Mutating an antibody Fv against a bacterial amidase

The target was N-acetylmuramoyl-L-alanine amidase from Prevotella communis, possibly a single domain of it: MRHIKYIIINDSMPEVSRGKSSNIRIDNLGYHYVINSQGEMLNPIDVSNPANLTLETRNLKPETKHLKPQEVERLNACSIGVKYNGKLSDPRLRPLLLALLNELHQYYPEVTILAKSEYDRYHVRVRKDMNQLRRELSDMI

The starting Fv, with its heavy chain (HC) and light chain (LC) each numbered sequentially, was: VH: QVQLQESGPGLVKPSETLSLTCAVSGHSISSNETWGWIRQPPGRGLEWIGSIFNEDKPFTNPSLKSRATISVDTSKNQFSLKLNSVTAADTAVYYCARKDPKTLAPAYWGQGTLVTVSS VL: DIQLTQSPSFLSASVGDRVTIICRASQGIYELLAWYQQKPGKAPKLLIYAAFFLQSGVPSRFSGSGSGTEFTLTISSLQPEDFATYYCQQSKSKYWTFGQGTKVEIK

This is the structural model for those sequences.
Amino acid sequence: MRHIKYIIINDSMPEVSRGKSSNIRIDNLGYHYVINSQGEMLNPIDVSNPANLTLETRNLKPETKHLKPQEVERLNACSIGVKYNGKLSDPRLRPLLLALLNELHQYYPEVTILAKSEYDRYHVRVRKDMNQLRRELSDMI
Amino acid sequence: QVQLQESGPGLVKPSETLSLTCAVSGHSISSNETWGWIRQPPGRGLEWIGSIFNEDKPFTNPSLKSRATISVDTSKNQFSLKLNSVTAADTAVYYCARKDPKTLAPAYWGQGTLVTVSS
Amino acid sequence: DIQLTQSPSFLSASVGDRVTIICRASQGIYELLAWYQQKPGKAPKLLIYAAFFLQSGVPSRFSGSGSGTEFTLTISSLQPEDFATYYCQQSKSKYWTFGQGTKVEIK
């Protein structure tokens, strides 16, 4: 099947400010797993299918903003997408995210776990909160 | 609705192989889920035997020392357990179960089938 | 290996009582714990996942709490249909480890 290199977590812009179940549809765009603000986990895309991510580079400078279309397509082909509609520090929702990541790692032990905002051409946009998440997961494995 | 049904012999002789099949209806096994076997000796607790993710990633309880093999037949929408070299200690109700991706926990269970290991 | 130990192994209570069951893990499992109810002759039924999320269709008198190594299932007002054996199960590892069970009897 697909060779999975990444788990890409999108934790940007919680849709909960816009409503409940309608936010699930927005959250489902291109992600294999969705954890909504209500604590529901959804699996709208089978992992045998590629992701359909809109990948935004985190911009400090305009020249490094954008991944080329080919880079996005390659990322979609080798990634599992997770939409997480909560704060990484939320003690109620974080256990679900850790549970999902722990399970996926057992199936795909060589994956790199990144926030969508951390992915760029040179992999230099490391987030401290994501490092804490990755360390917790490493201790669980 | 997803439904699971165990089938197989209710009586197995010591040293032989216990073989069980779980027929799945209302859902495809080729889905992005984990399927497992759990057993319960009479009057005792639940013991996980093994599971398989996406038909190609099996895991088994180390305490069974590789006696357990789990396999999938997607053409029949079934998954199976083989347990080698059984003894009386393997007498139990055997359940098949589906780990729900929404909860990451076995949420759908078959009704169970008693397997007695006896001469 | 992660081991789960439940306490008490048996308890007897009256309708309307608040019931508390404890599950202890041999190592930290974060919030990666589920609770099940099993009635005689039936398969286990999922009640709680990820320590405190209520499964759909489960009455709100059931609740879960805890993290790390100690977890609690609470029934706020025991009903006659709550006579059953309760199991905890960890989801930190690929193994589906269950606790030994707690049998709840209604007086």
């Amino acid at each position: 099947m697909r060779h999975i290199k990444y788990i890409i977590i999108n934790d940007s812009m919680p849709e909960v400010s816009r409503g409940k179940s309608s936010n699930i549809r927005i959250d489902n765009l291109g992600y294999h797993y969705v954890i909504n603000s209500q604590g529901e986990m959804l699996n709208p895309i089978d992992v045998s299918n590629p992701a359909n991510l809109t990948l935004e580079t985190r911009n400090l400078k305009p020249e490094t903003k954008h991944l080329k279309p080919q880079e996005v397509e390659r990322l979609n082909a080798c990634s599992i997408g997770v939409k997480y509609n909560g704060k990484l520090s939320d003690p109620r929702l974080r256990p679900l995210l850790l549970a999902l990541l722990n399970e996926l790692h057992q199936y795909y032990p060589e994956v790199t776990i990144l926030a969508k905002s951390e992915y760029d051409r040179y992999h230099v946009r490391v987030r401290k909160d994501m490092n804490q998440l990755r360390r917790e997961l490493s201790d669980m494995i | 609705q997803v439904q699971l049904q165990e089938s197989g012999p209710g009586l197995v002789k010591p040293s032989e192989t216990l073989s069980l099949t779980c027929a799945v209806s209302g859902h495809s096994i080729s889905s992005n889920e984990t399927w497992g076997w759990i057993r319960q000796p009479p009057g005792r607790g639940l013991e996980w035997i093994g599971s398989i993710f996406n038909e190609d990633k099996p895991f088994t309880n180390p305490s069974l020392k590789s006696r357990a093999t789990i396999s999938v037949d997607t053409s029949k929408n079934q998954f199976s357990l083989k347990l080698n070299s059984v003894t009386a200690a393997d007498t139990a109700v055997y359940y098949c179960a589906r780990k729900d991706p929404k909860t990451l926990a076995p949420a759908y269970w078959g009704q169970g089938t008693l397997v007695t290991v006896s001469s | 290996d992660i081991q789960l130990t439940q306490s008490p192994s048996f308890l007897s209570a009256s309708v309307g009582d608040r019931v508390t069951i404890i599950c202890r893990a041999s190592q930290g499992i974060y919030e990666l714990l589920a609770w099940y109810q099993q009635k005689p002759g039936k398969a286990p039924k999922l009640l709680i996942y990820a320590a405190f999320f209520l499964q759909s269709g489960v009455p709100s008198r059931f609740s879960g709490s805890g993290s790390g190594t100690e977890f609690t299932l609470t029934i706020s007002s025991l009903q006659p249909e709550d006579f059953a054996t309760y199991y905890c199960q960890q989801s930190k590892s690929k193994y589906w480890t269950f606790g030994q069970g707690t049998k709840v009897e209604i007086k």

All structures and effects of mutations were computed predictions, not measurements.

The first mutant, LC Phe52Leu + LC Phe53Leu, was predicted to leave binding about the same. In CDR-L2, LC Phe52 had rested on target Pro95, and LC Phe53 on target Arg92 and Leu96. Of these contacts, only that between LC position 53 and target Leu96 survived, which suggested that neither ring was essential. The starting design remained the running best.

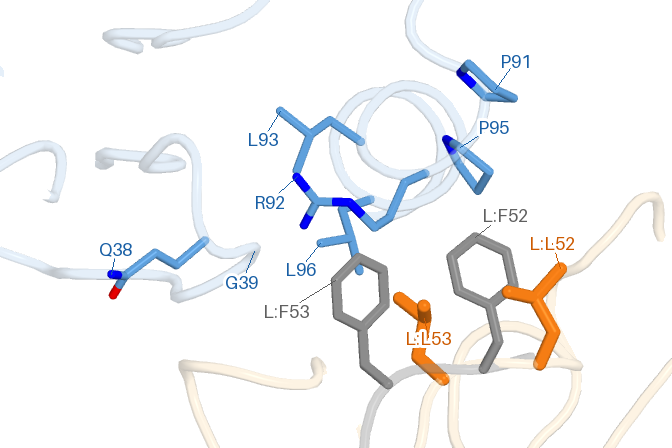
LC Phe52Leu + LC Phe53Leu near target Arg92, Pro95 and Leu96, with old side chains gray, new ones orange and target residues blue. Dashes in these pictures mark polar contacts in a single prediction; the text counts only contacts that most of the models share.

HC Asn32Asp + HC Phe53Tyr + LC Phe52Ser was predicted to strengthen binding and became the running best. HC Tyr53 still lay against target Tyr107 and Tyr108, and added a hydrogen bond to the latter. HC Asp32 lost hydrogen bonds to target Tyr33, Asn43 and Asp46 and put a negative charge beside that aspartate, which HC Ser31 now bonded. LC Ser52 let go of target Pro95. The tyrosine hydroxyl was a plausible source of the gain, but was never tested alone.

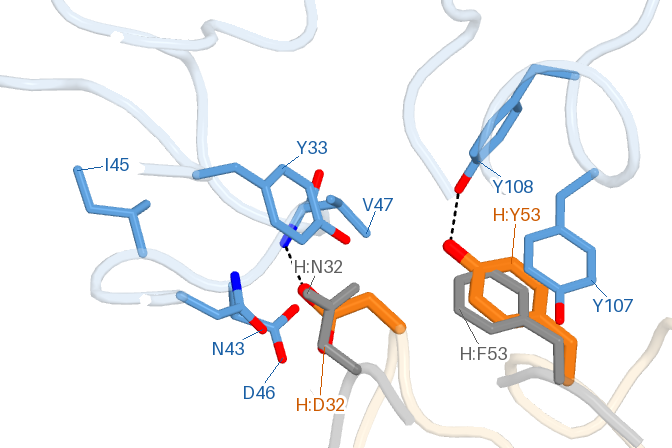
HC Asn32Asp + HC Phe53Tyr with target Asn43, Asp46, Val47, Tyr107 and Tyr108.

With HC Ser31Gly + HC Asp32Asn, predicted binding hardly moved, and the mutations were dropped. Asparagine removed the like-charge pairing with target Asp46 and recovered a hydrogen bond to target Asn43. Glycine gave up packing against target Met1, although its backbone bonded to target Asp46. These CDR-H1 changes may have offset each other, or each may have mattered little.

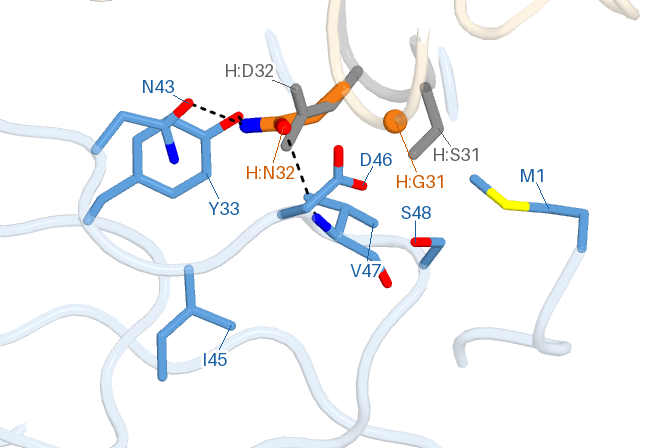
HC Ser31Gly + HC Asp32Asn beside target Met1, Asn43, Asp46 and Val47.

HC Tyr53Trp + LC Tyr30Arg was predicted to weaken binding and was set aside. The tryptophan lay against target Val47 and Tyr107, losing both the packing and the hydrogen bond with target Tyr108. LC Arg30 stayed on target Met140 and formed a salt bridge with target Glu136, so a new charge pair did not guarantee a better design.

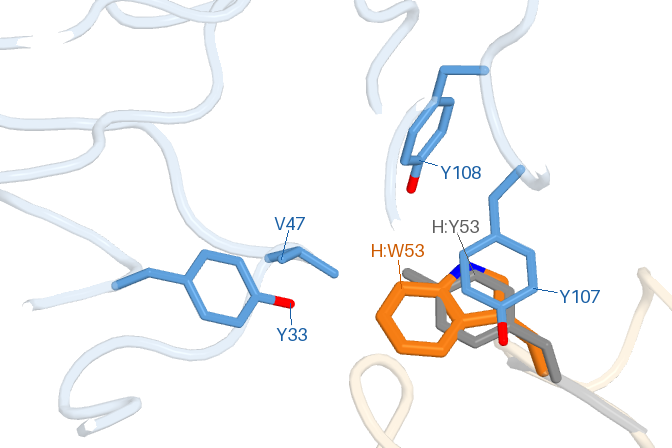
HC Tyr53Trp among target Tyr33, Val47, Tyr107 and Tyr108.

HC Ser31Arg + LC Ser93Tyr made no clear difference to predicted binding. Despite its opposite charge, the arginine only grazed target Asp46, to which serine had hydrogen-bonded. LC Tyr93 reached target Met140 and Ile141 and bonded through its backbone to target Gln106. The LC gains may have balanced the HC losses, and the running best stood.

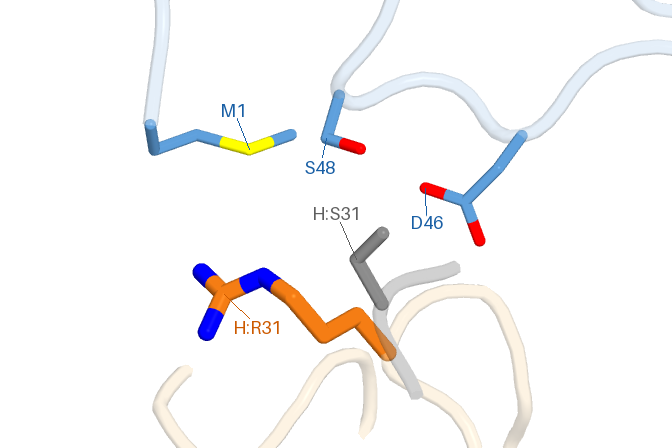
HC Ser31Arg near target Met1, Asp46 and Ser48.

For HC Tyr53Trp + LC Tyr30Trp, the prediction was weaker binding, and neither was kept. LC Trp30 spread over target Leu98, Glu136 and Met140, while HC Trp53 again lost target Tyr108. HC Tyr53Trp had now fared worse with two different partners, suggesting that the tyrosine's hold on target Tyr108 mattered. Both mutants also removed LC Tyr30, however, so the cause stayed uncertain.

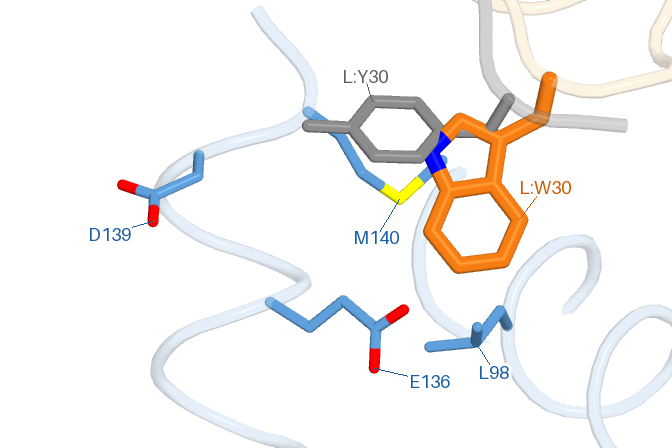
LC Tyr30Trp with target Leu98, Glu136, Asp139 and Met140.

The mutant LC Leu32Phe + LC Lys92Glu was predicted to weaken binding greatly and was discarded. It could not be placed reliably on the target, so only the old contacts offered clues. LC Leu32 had fitted against target Ala99, Asn102 and Met140, where a phenyl ring might be too bulky. LC Lys92 had also lain on target Met140, and a glutamate there might be repelled by nearby target Asp139.

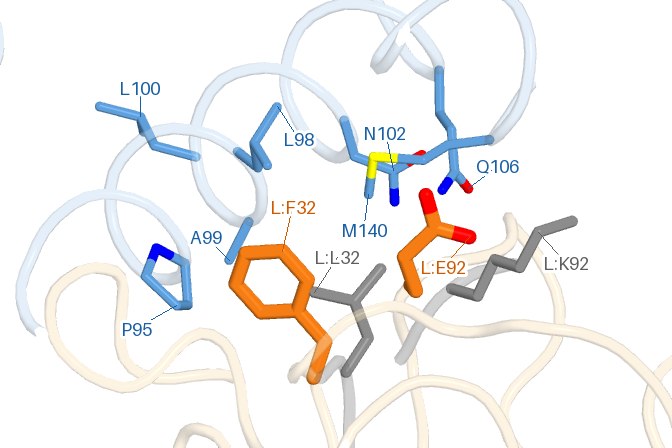
LC Leu32Phe + LC Lys92Glu, overlaid on the earlier design's pose, near target Ala99, Asn102, Gln106 and Met140.

HC Asn54Asp + LC Lys92Trp weakened predicted binding and was not carried forward. HC position 54 remained at the fringe of the interface. LC Trp92 preserved its backbone hydrogen bonds to target Asn102 and Gln106 but lost lysine's bond to the backbone of target Met140, and LC Leu32 slipped off that methionine. A rigid indole may have suited this spot less than a flexible lysine, though the added HC charge could also have contributed.

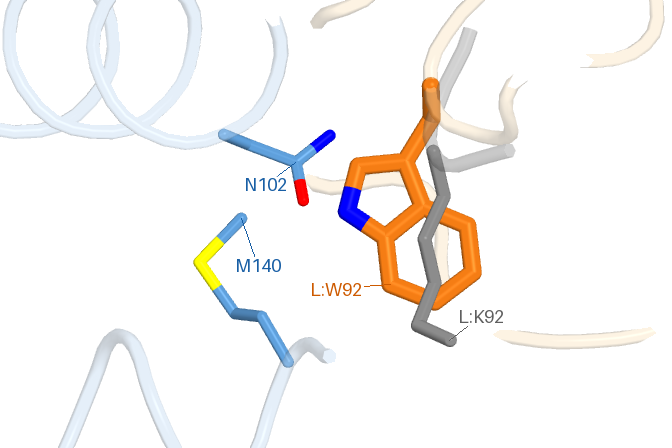
LC Lys92Trp beside target Asn102 and Met140.

HC Asp56Glu + LC Phe53Tyr was predicted to strengthen binding, making it the running best. The longer HC Glu56 reached target Met1, and neighboring HC Lys57 gained a hydrogen bond to the backbone of target Tyr107. LC Tyr53 kept its ring on target Leu96 and bonded to the backbone of target Arg92. Once more a hydroxyl added a polar contact without sacrificing the ring's packing, although either mutation could have supplied the benefit.

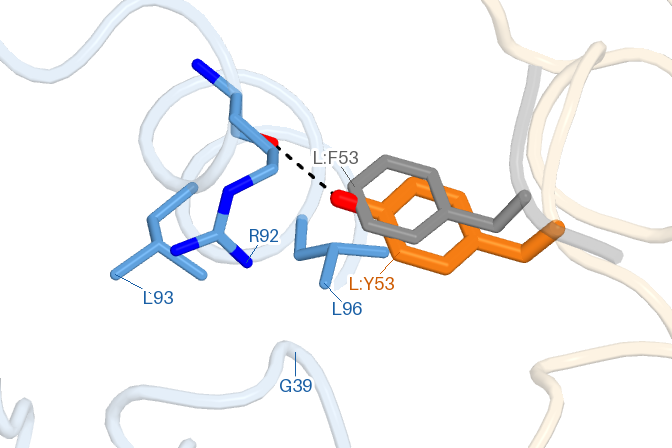
LC Phe53Tyr with target Gly39, Arg92, Leu93 and Leu96.

Much weaker binding was predicted...

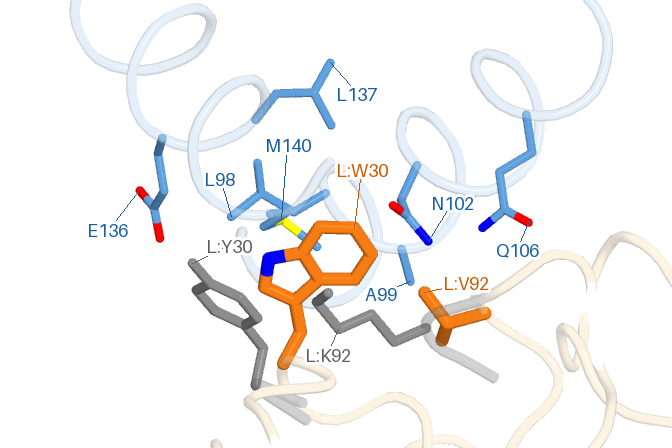
LC Tyr30Trp + LC Lys92Val, superimposed on the earlier design's pose, near target Leu98, Asn102, Glu136 and Met140.

HC Ser31Pro + HC Asp32Phe + HC Glu56Tyr was predicted to weaken binding sharply and was rejected. Proline, which lacks a backbone amide hydrogen, lost serine's backbone bond to target Asp46. HC Phe32 leaned on target Val47 and Ser48 but could not replace the hydrogen bond that aspartate made to target Asn43 in the running best. HC Tyr56 lost touch with target Met1. This target loop seemed to prefer small polar partners.

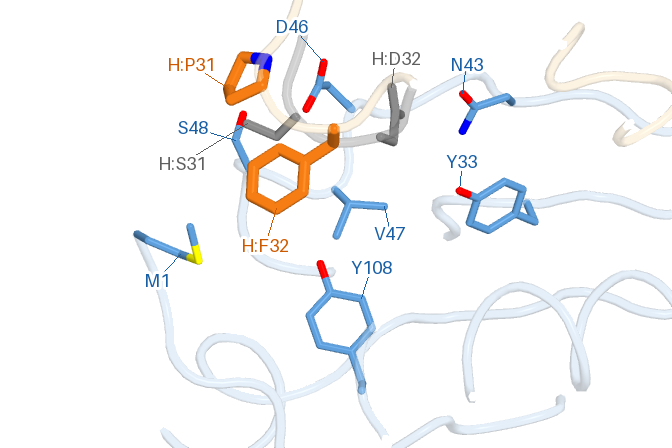
HC Ser31Pro + HC Asp32Phe near target Asn43, Asp46, Val47 and Ser48.

With HC Ser31Ile + HC Asn54Phe, predicted binding weakened, and the running best was retained. Both hydrophobic side chains touched target Met1, but the backbone bond from HC position 31 to target Asp46 disappeared. HC Asp32 also lost its bond to target Asn43, and HC Leu104 its packing with target Glu103. New contacts at LC Tyr30 apparently did not compensate.

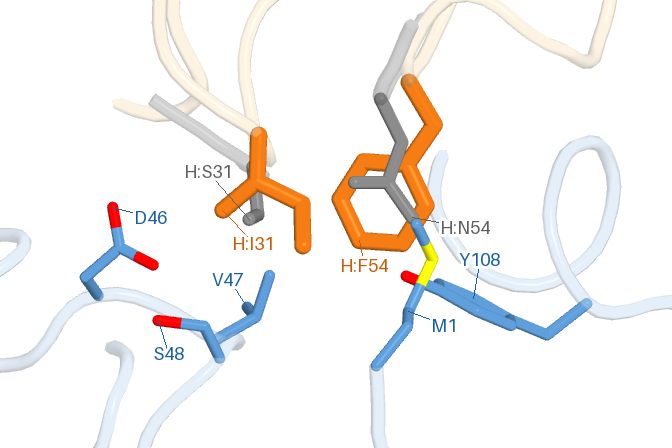
HC Ser31Ile + HC Asn54Phe with target Met1, Asp46 and Tyr108.

HC Asp32Tyr + HC Thr34Trp + HC Leu104Trp was predicted to weaken binding severely and went no further. No dependable model of the complex emerged. HC Asp32 had hydrogen-bonded to target Asn43, HC Thr34 had done so to target Tyr107, and HC Leu104 had nestled against the helix bearing target Ala99 and Leu100. Large aromatics could have crowded any of these sites.

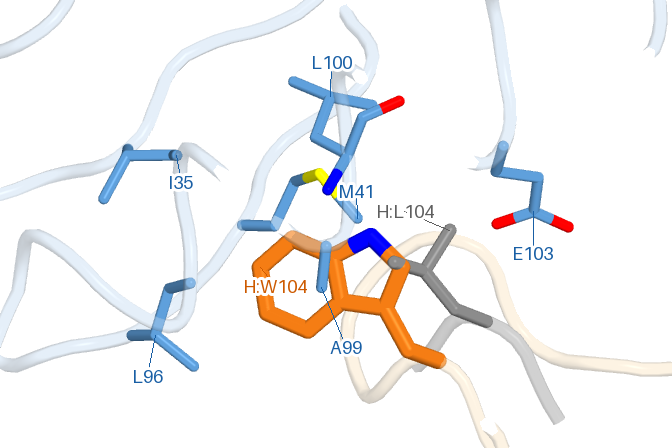
HC Leu104Trp among target Met41, Ala99, Leu100 and Glu103.

For HC Ser31Gly + HC Pro106Phe, the prediction was stronger binding, and this mutant became the running best. Direct contacts did not explain the gain, since glycine only brushed target Asp46 and HC position 106 had no lasting target contact before or after. Elsewhere, LC Tyr30 gained packing with target Leu98 and Glu136 and a hydrogen bond to target Asp139, but it had done the same in a weaker mutant. An indirect effect on loop shape was possible.

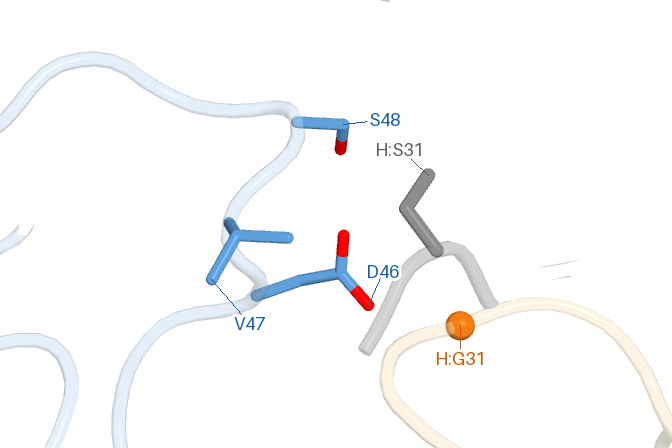
HC Ser31Gly beside target Asp46, Val47 and Ser48.

The mutant HC Asp32Asn + LC Tyr53Gln was predicted to weaken binding and was dropped. HC Asn32 looked well accommodated, bonding to the backbones of target His32, Ile45 and Val47. LC Gln53, however, scarcely reached target Arg92 and Leu96, which tyrosine had covered, and HC Tyr53 switched its hydrogen bond from target Tyr108 to target Tyr33. Because HC Asp32Asn had earlier been part of a neutral mutant, the missing LC ring was the likelier cause.

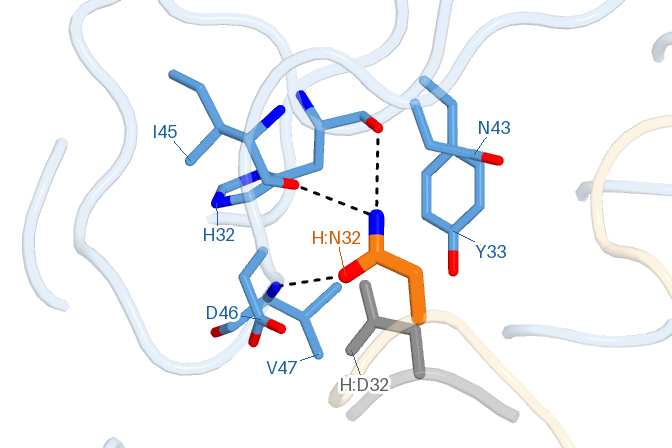
HC Asp32Asn with target His32, Tyr33, Asn43, Ile45, Asp46 and Val47.

HC Pro101Val + LC Trp96Leu was predicted to strengthen binding, and both mutations were kept. In the running best, HC Pro101 had only skimmed target Met41, whereas valine settled against target Tyr33 and Asn43. The branched side chain plausibly improved the fit of CDR-H3. LC position 96 made no persistent target contact with either residue, but might have acted indirectly.

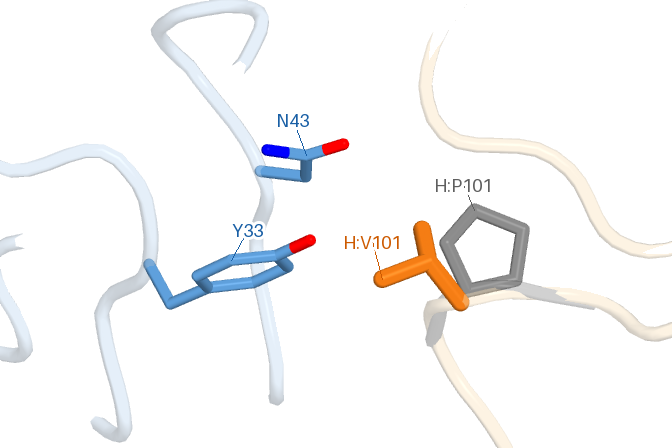
HC Pro101Val beside target Tyr33 and Asn43.

That mutant was the best design overall, predicted to bind far more strongly than the start. It carried Ser31Gly + Asn32Asp + Phe53Tyr + Asp56Glu + Pro101Val + Pro106Phe on the HC and Phe52Ser + Phe53Tyr + Trp96Leu on the LC.

Its sequence was: VH: QVQLQESGPGLVKPSETLSLTCAVSGHSISGDETWGWIRQPPGRGLEWIGSIYNEEKPFTNPSLKSRATISVDTSKNQFSLKLNSVTAADTAVYYCARKDVKTLAFAYWGQGTLVTVSS VL: DIQLTQSPSFLSASVGDRVTIICRASQGIYELLAWYQQKPGKAPKLLIYAASYLQSGVPSRFSGSGSGTEFTLTISSLQPEDFATYYCQQSKSKYLTFGQGTKVEIK

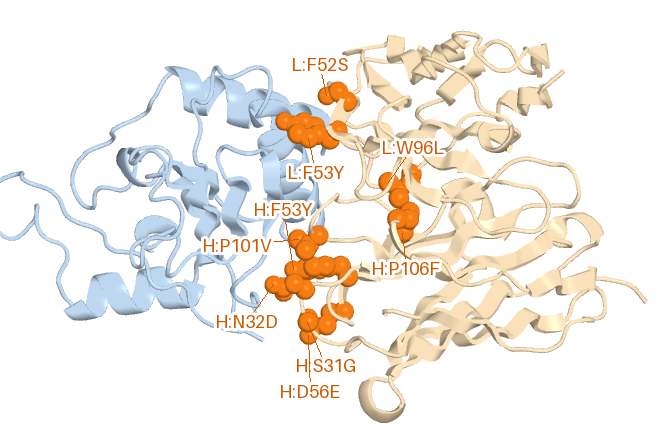
The whole final complex, with the target pale blue, the binder pale orange and side chains that differ from the start as orange spheres.

The predictions favored a binder that combined snug packing with well-placed polar groups. Along the target helix, HC Leu104 and LC Leu32 supplied medium-sized aliphatic side chains around target Ala99, HC Lys99 formed a salt bridge with target Glu103, and the small HC Thr34 hydrogen-bonded to target Tyr107, against which HC Lys57 and HC Phe59 packed. LC Lys92 offered its backbone to target Asn102 and Gln106 and its positive charge to target Asp139, while LC Tyr30 covered target Leu98, Glu136 and Met140. Tyrosine, able both to pack and to hydrogen-bond, was favored at HC position 53, facing target Tyr108, and at LC position 53, facing target Arg92 and Leu96. The loop around target Asp46 was best met by small residues at HC positions 31 and 32, the latter polar, with HC Val101 against target Tyr33 and Asn43.

The predictions argued against bulky hydrophobic residues in CDR-H1, tryptophan at HC position 53, glutamine at LC position 53, larger residues in place of HC Leu104 or LC Leu32, and replacing LC Tyr30 or LC Lys92. Since every mutant combined changes, each of these preferences remained an inference.